A glutamate on a beta strand lies at the heart of this site on the target, bolA-like protein 3 from Eremoneura. Around it are more acidic residues, a hydrophobic patch of valines and a phenylalanine, and a neighbouring helix. The binder is a nanobody (VHH) of 124 residues. All structures and binding effects here are computed rather than measured, and may be mistaken.

Target sequence: MSRLFSFLKNSKKFLVVPRLFAQTNGSEVSESNLVSILKNKFPKANVVEVEDISGGCGAMFKIFVETSEFEGNTVIKQHKMITEALKDQIKDMHGLTIQTSIPKVK

Starting nanobody: QVQLQESGGGLEQAGDSLRLSCAASGLTSSTYRMGWFRQAPGKEREFVAYINGKTGNTYYTNSVKGRFTISRDNAKNTVYLQMNSLKPEDTAVYYCARISRGVLIKPAEDYDYWGQGTQVTVSS

Folding the sequences together gives this model.
């Protein structure tokens, strides 16, 4: 867990770019695409932020969602709500880190 | 080395408007994710606004929503904070800052480069 931060960042991710990055599957897994999907799933969200941590290759992402729609759910369930919304996009990913937050009221 | 320089601060009356600028130099590919923070006397720096210049996403702290607008001129590598309907509680030193890595946009410790700040003072 603590090593995920440097996991693929320090790898020679461009040394061999086989079918993993040659996937033009049209899923358009990008920061903008993921933000759009998550904003549709969580229309009350205060924050939806996505970072491609694979140098723009669309293989590794960090996601942060802050929304009141997470209230009453465990962190595991909050993460499942995100992965279910992205189920088709996750197929093209090699890594995904999720952080969630519930807005502080008033 | 990335350097951030704020400008545009000053003394304003309540209800007035002011636009701050943050020019970035020494760029890296990740300078598109920028935020504004402010620090009032005796208080910690607090998040004000954020922009992702690549996706167009913007977020604001609740006390400035509807009054402040963050924007970016990618060609000039400059981020702006338009502050309308100023209130005395907006009085602070305003800092621009950059995230090179990470998606948590509100904690100040996640920002790796900071400007020197510009004073905004709003009198009643």
């Amino acid at each position: 867990m603590s090593r995920l931060f440097s996991f693929l960042k320090n790898s020679k991710k461009f040394l061999v770019v086989p079918r993993l990055f040659a996937q033009t599957n049209g899923s358009e897994v990008s920061e903008s695409n993921l933000v759009s999907i998550l904003k549709n799933k969580f229309p009350k969200a205060n924050v939806v932020e996505v970072e491609d941590i694979s140098g723009g290759c669309g293989a590794m992402f960090k996601i942060f969602v802050e929304t009141s729609e997470f209230e009453g759910n465990t962190v595991i369930k909050q993460h499942k709500m995100i992965t279910e919304a992205l189920k088709d996009q996750i197929k093209d990913m090699h890594g995904l880190t999720i952080q969630t937050s519930i807005p502080k009221v008033k | 080395q990335v350097q951030l320089q704020e400008s545009g601060g000053g003394l304003e009356q309540a209800g007035d408007s002011l636009r701050l600028s943050c020019a970035a130099s020494g760029l890296t590919s990740s300078t598109y994710r920028m935020g504004w923070f402010r620090q009032a006397p005796g208080k910690e720096r607090e998040f004000v606004a954020y922009i992702n210049g690549k996706t167009g996403n913007t977020y604001y702290t609740n006390s400035v929503k509807g009054r402040f607008t963050i924007s970016r001129d990618n060609a000039k590598n400059t981020v702006y904070l338009q502050m309308n309907s100023l209130k005395p509680e907006d009085t602070a030193v305003y800092y621009c800052a950059r995230i090179s890595r990470g998606v948590l946009i509100k904690p100040a410790e996640d920002y790796d480069y900071w400007g020197q700040g510009t004073q905004v003072t709003v009198s009643s």

Positions are counted sequentially along each chain, not by an antibody numbering scheme. The central glutamate is target E49, which the starting nanobody meets with R33 from CDR1, Y50 and N52 from CDR2, and V103 from CDR3. Each new design makes one swap in the incumbent, the best design so far, and is compared with it.

## Tyrosine at 57

What happens with N to Y at position 57, where the binder's CDR2 asparagine hydrogen-bonds to K39 on the target's helix?

Prediction: The design ranks worse, and the starting nanobody remains the incumbent. The variant has no reliable placement on the target, so its contacts are unknown. A large aromatic ring may be too bulky for the space between helix and strand.

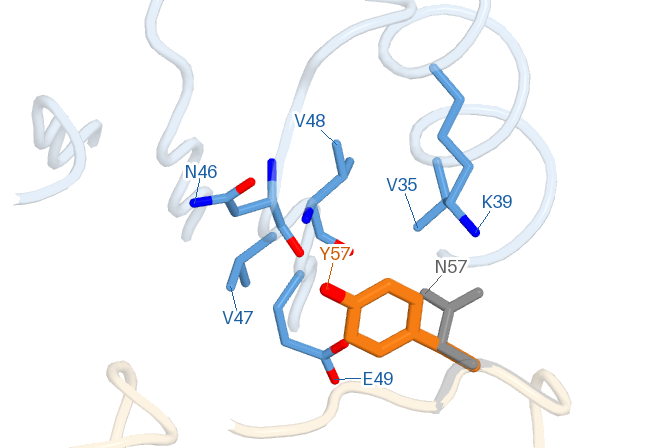
N to Y at position 57, laid onto the earlier design's pose near target V35, K39 and V48, with the old side chain gray, the new one orange and target residues blue. Here and below, any dashes link polar atoms that lie close in one sampled model; the text follows the consensus of the predictions, so the two can differ.

## Lysine at 33

The binder's R33, in CDR1, forms salt bridges with target E49 and E51. What does R to K at position 33 do?

Prediction: The modelled interaction gets stronger, and this design becomes the incumbent. K33 keeps the bridge to E51 but gives up the one to E49, so the contacts alone do not explain the gain. Possibly the slimmer lysine fits more easily beside the other binder residues around E49 while still supplying a positive charge.

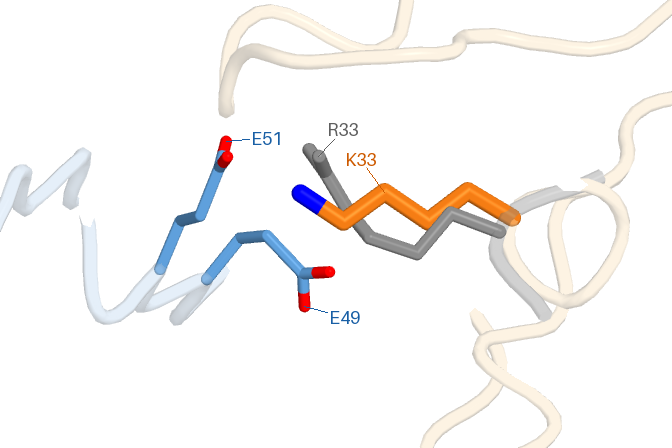
R to K at position 33, with target E49 and E51.

## Arginine at 105

In CDR3, the binder's I105 rests against target V47. How does I to R at position 105 fare?

Prediction: The design ranks far worse and is set aside. No dependable complex emerges. Although glutamates lie nearby, this position faces a valine, and a long charged side chain probably pays a price for shedding water there.

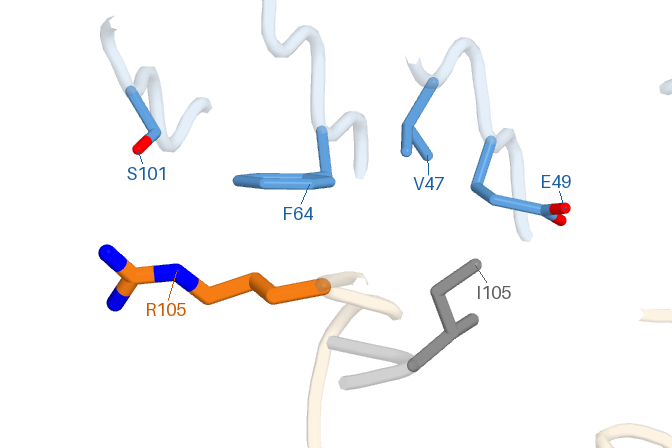
I to R at position 105, with target V47, E49 and F64.

## Tryptophan at 103

The binder's V103, also in CDR3, lies across target E49, V50, E51, K62 and F64. What follows from V to W at position 103?

Prediction: Predicted binding is much weaker, so valine stays. The model cannot settle on a docked arrangement. Valine seems to fit closely against the sheet, and the much larger indole ring would likely push the loop away.

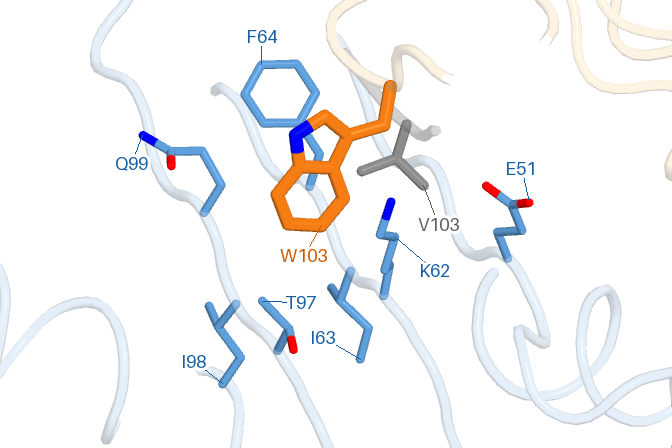
V to W at position 103, with target E51, K62, F64 and Q99.

## Arginine at 59

The binder's Y59, in CDR2, covers target N46, V47 and V48 and hydrogen-bonds to the V48 backbone. What is the effect of Y to R at position 59?

Prediction: This design is predicted to bind far worse, and the incumbent stands. Its position on the target is uncertain. Arginine can donate hydrogen bonds, but probably cannot replace a rigid ring that both lies along the strand and aims a hydroxyl at its backbone.

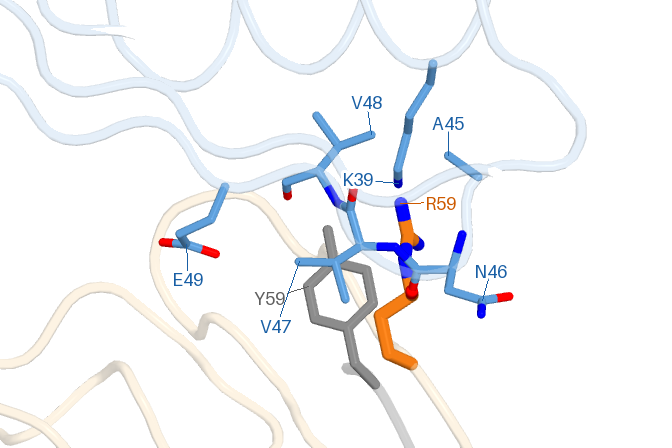
Y to R at position 59, with target K39, N46, V47 and V48.

## Proline at 102

The backbone of the binder's G102, in CDR3, hydrogen-bonds to target E51. Where does G to P at position 102 lead?

Prediction: The modelled interaction gets much weaker, and glycine is kept. No trustworthy binding geometry is found. Proline has no backbone NH to donate and restricts how the chain can bend, so it may remove the bond to E51, distort the loop, or both.

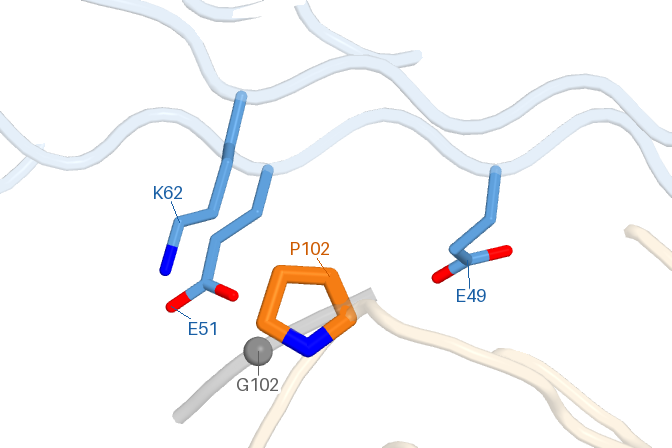
G to P at position 102, with target E49, E51 and K62.

## Glycine at 50

The binder's Y50, in CDR2, both leans on target E49 and hydrogen-bonds to it. What comes of Y to G at position 50?

Prediction: The design ranks far worse and is dropped, with no convincing fit to the target. Glycine takes away the ring and the hydroxyl together, probably leaving a gap beside E49. It may also loosen the nanobody's own structure.

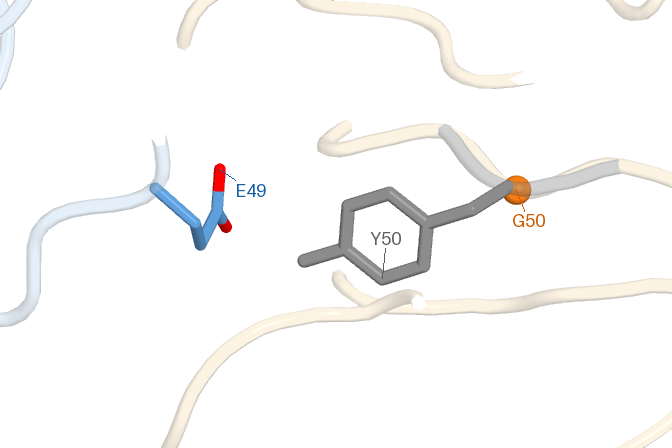
Y to G at position 50, laid onto the earlier design's pose beside target E49.

## Asparagine at 110

The binder's D110, in CDR3, has no lasting contact with the target. How does D to N at position 110 compare?

Prediction: Predicted binding is stronger, and the new incumbent carries K33 and N110. The asparagine makes no consistent contact either, so the interface offers no direct explanation. Removing a negative charge might ease the approach to an acidic site, or subtly alter the shape of CDR3.

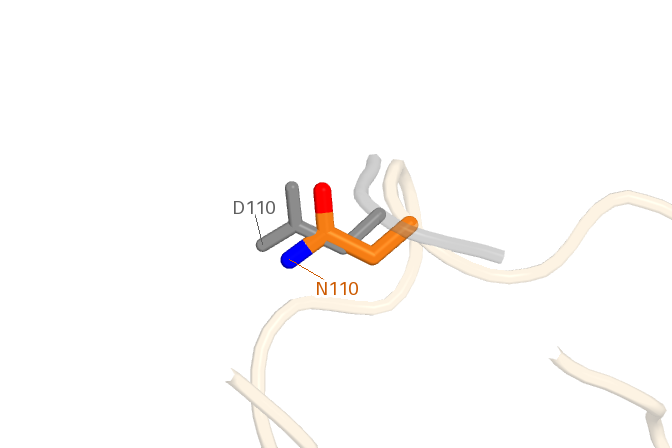
D to N at position 110, with no target residue close enough to be drawn.

## Valine at 105

What about I to V at position 105, which shortens the binder side chain that sits against target V47?

Prediction: It ranks worse, so isoleucine stays. V105 only grazes target V47 and E49. Elsewhere, the binder's N57 gains hydrogen bonds to E49 and the V48 backbone, but the design still falls behind. The missing methyl group probably leaves the hydrophobic contact too loose.

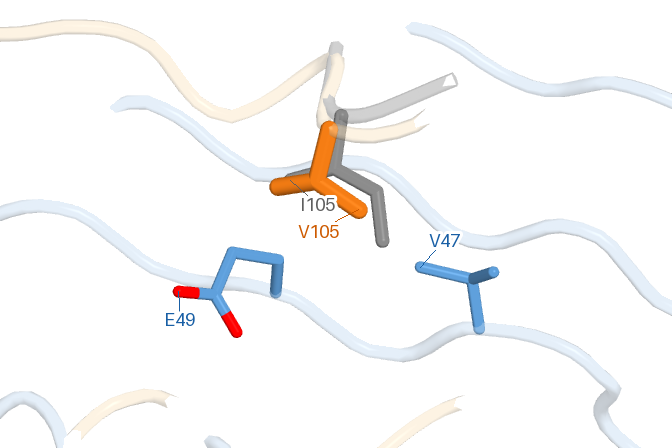
I to V at position 105, with target V47 and E49.

## Proline at 105

The incumbent still meets target V47 with I105. What does I to P at position 105 bring?

Prediction: The modelled interaction gets weaker, and the swap is not kept. P105 contacts target V47 and F64, and the binder's N57 again gains hydrogen bonds to E49 and the V48 backbone. These added contacts do not account for the decline. Proline may instead hold CDR3 in a less suitable shape.

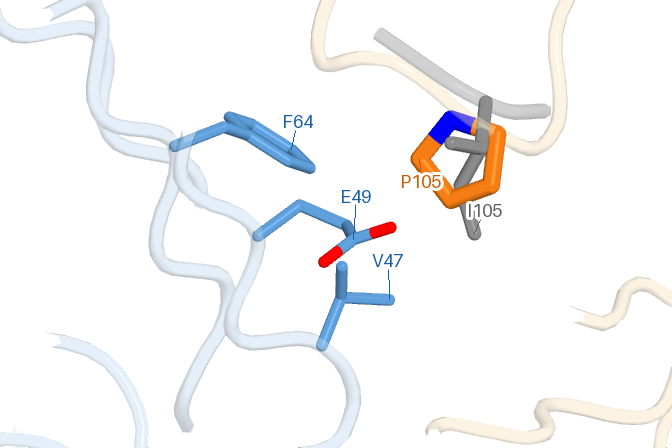
I to P at position 105, with target V47, E49 and F64.

## Lysine at 105

How does the binder respond to I to K at position 105, replacing isoleucine's nonpolar contact with target V47?

Prediction: It is predicted to bind far worse, leaving the incumbent unchanged. As with arginine, no credible docking results. Together, the two designs suggest that a long, positively charged side chain is a poor match for this spot, despite the acidic surroundings.

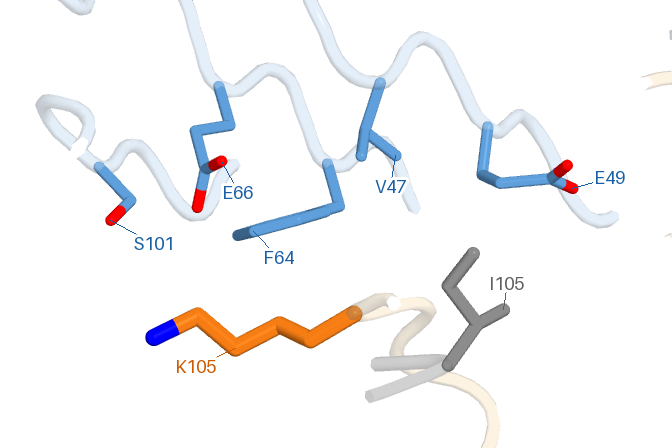
I to K at position 105, with target V47, E49, F64 and E66.

## Serine at 57

The incumbent's N57 hydrogen-bonds to target K39. What happens with N to S at position 57?

Prediction: The design ranks better and takes over as incumbent, with K33, S57 and N110. S57 merely brushes target V35, K39 and V48. The binder's T55 now rests on target E31 and its I105 reaches E49, while the salt bridge from binder K54 to E31 is lost. A smaller side chain may let CDR2 settle more comfortably against the helix, which would also fit the result with bulky tyrosine.

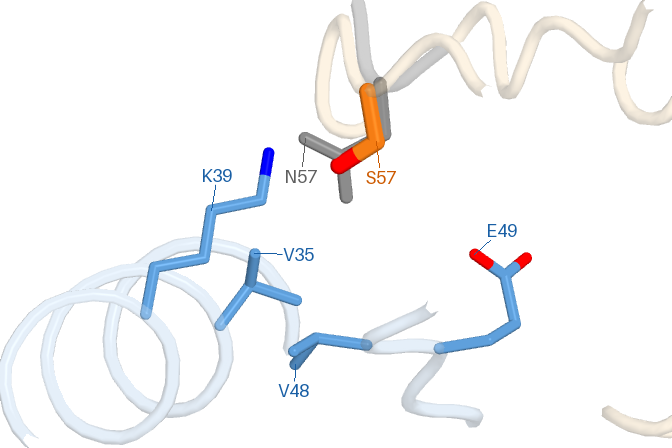
N to S at position 57, with target V35, K39, V48 and E49.

## Leucine at 105

The binder's I105 now touches both V47 and E49 on the target. What does I to L at position 105, a swap between isomers, do?

Prediction: Predicted binding is weaker, and isoleucine is retained. L105 touches the same target residues, so the difference is not evident from the contacts. Isoleucine branches closer to the backbone, which may give a snugger fit or a steadier loop. Given the valine result, both length and branching appear to matter.

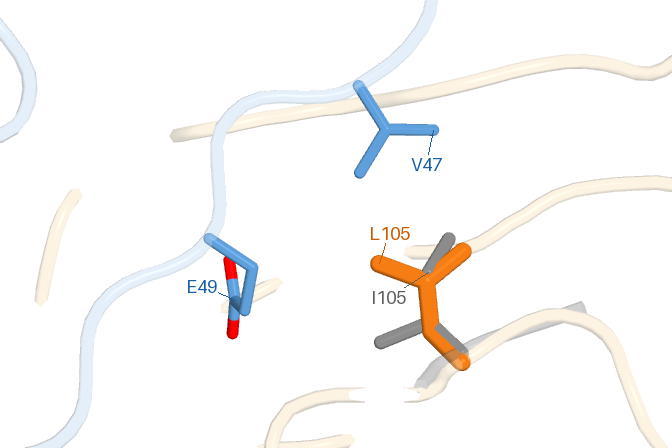
I to L at position 105, with target V47 and E49.

## Glutamine at 59

In this incumbent, Y59 lies against target K39 as well as N46, V47 and V48, and keeps its hydrogen bond to the V48 backbone. How does Y to Q at position 59 fare?

Prediction: The modelled interaction gets much weaker, so tyrosine remains. The variant cannot be placed with confidence. Glutamine can hydrogen-bond and has no charge, which suggests that the ring's broad surface and reach are what is missing.

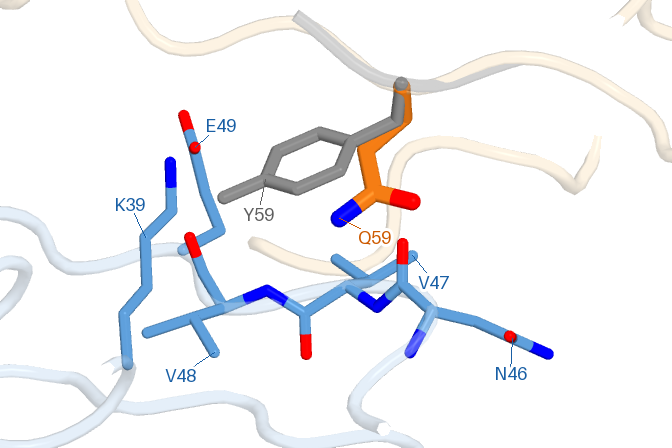
Y to Q at position 59, laid onto the earlier design's pose near target K39, N46, V47 and V48.

## Arginine at 59, alongside serine

What does Y to R at position 59 do now that the binder has S57 and N110, and the tyrosine spans target K39 and N46 through V48?

Prediction: Once more the design ranks far worse and is discarded, without a well-defined complex. The intervening swaps do not make arginine acceptable. Loss of the ring is the likely common cause with glutamine, and repulsion from target K39 could add to it.

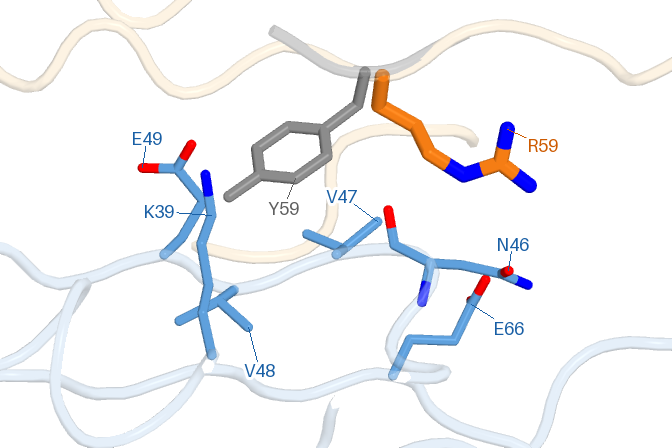
Y to R at position 59, with target K39, N46, V47 and V48.

## Isoleucine at 104

The binder's L104, in CDR3, sits against target F64 and Q99. What is the effect of L to I at position 104?

Prediction: The design ranks about the same, and the incumbent keeps its place. I104 preserves the contacts with F64 and Q99, though the binder's I105 loses touch with target E49. This spot seems to accept either branching pattern in a hydrophobic side chain of this size.

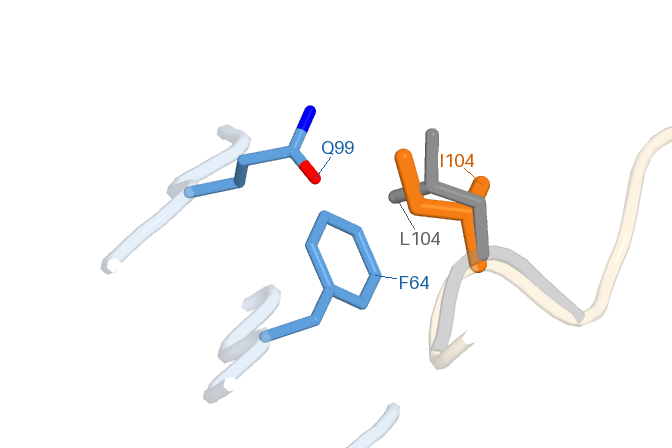
L to I at position 104, with target F64 and Q99.

## The resulting nanobody

The best design combines R to K at position 33, N to S at position 57 and D to N at position 110. It ranks far better than the starting nanobody, and its interface is modelled with confidence.

Final sequence: QVQLQESGGGLEQAGDSLRLSCAASGLTSSTYKMGWFRQAPGKEREFVAYINGKTGSTYYTNSVKGRFTISRDNAKNTVYLQMNSLKPEDTAVYYCARISRGVLIKPAENYDYWGQGTQVTVSS

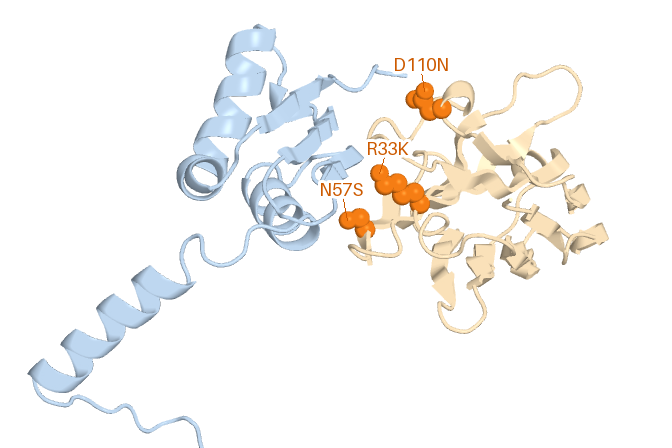
The whole final complex, with the target pale blue, the binder pale orange and the side chains that differ from the start as orange spheres.

## What does this target want from a binder?

The predictions favor polar and positive partners for the target's glutamates. Binder Y50 and N52 hydrogen-bond to E49. K33 and R101 form salt bridges with E51, which also bonds to the G102 backbone, and K106 pairs with E66. Lysine is preferred to arginine at 33, while the roles of N52, R101 and K106 were not tested by swaps.

They also favor closely fitted shapes along the sheet: tyrosine at binder position 59 over target N46 to V48, a compact valine at 103, leucine or isoleucine at 104 against target F64, and isoleucine specifically at 105 against target V47. Small serine is preferred at 57 beside the helix, and neutral asparagine beats aspartate at 110, away from the contact surface.

The predictions argue against bulky aromatics at 57 or 103, proline at 102 or 105, and giving up the tyrosine at 50 or 59. They also disfavor arginine at 59 and either arginine or lysine at 105: even on this acidic site, positive charge appears to be no substitute for a well-fitted ring or hydrophobic side chain.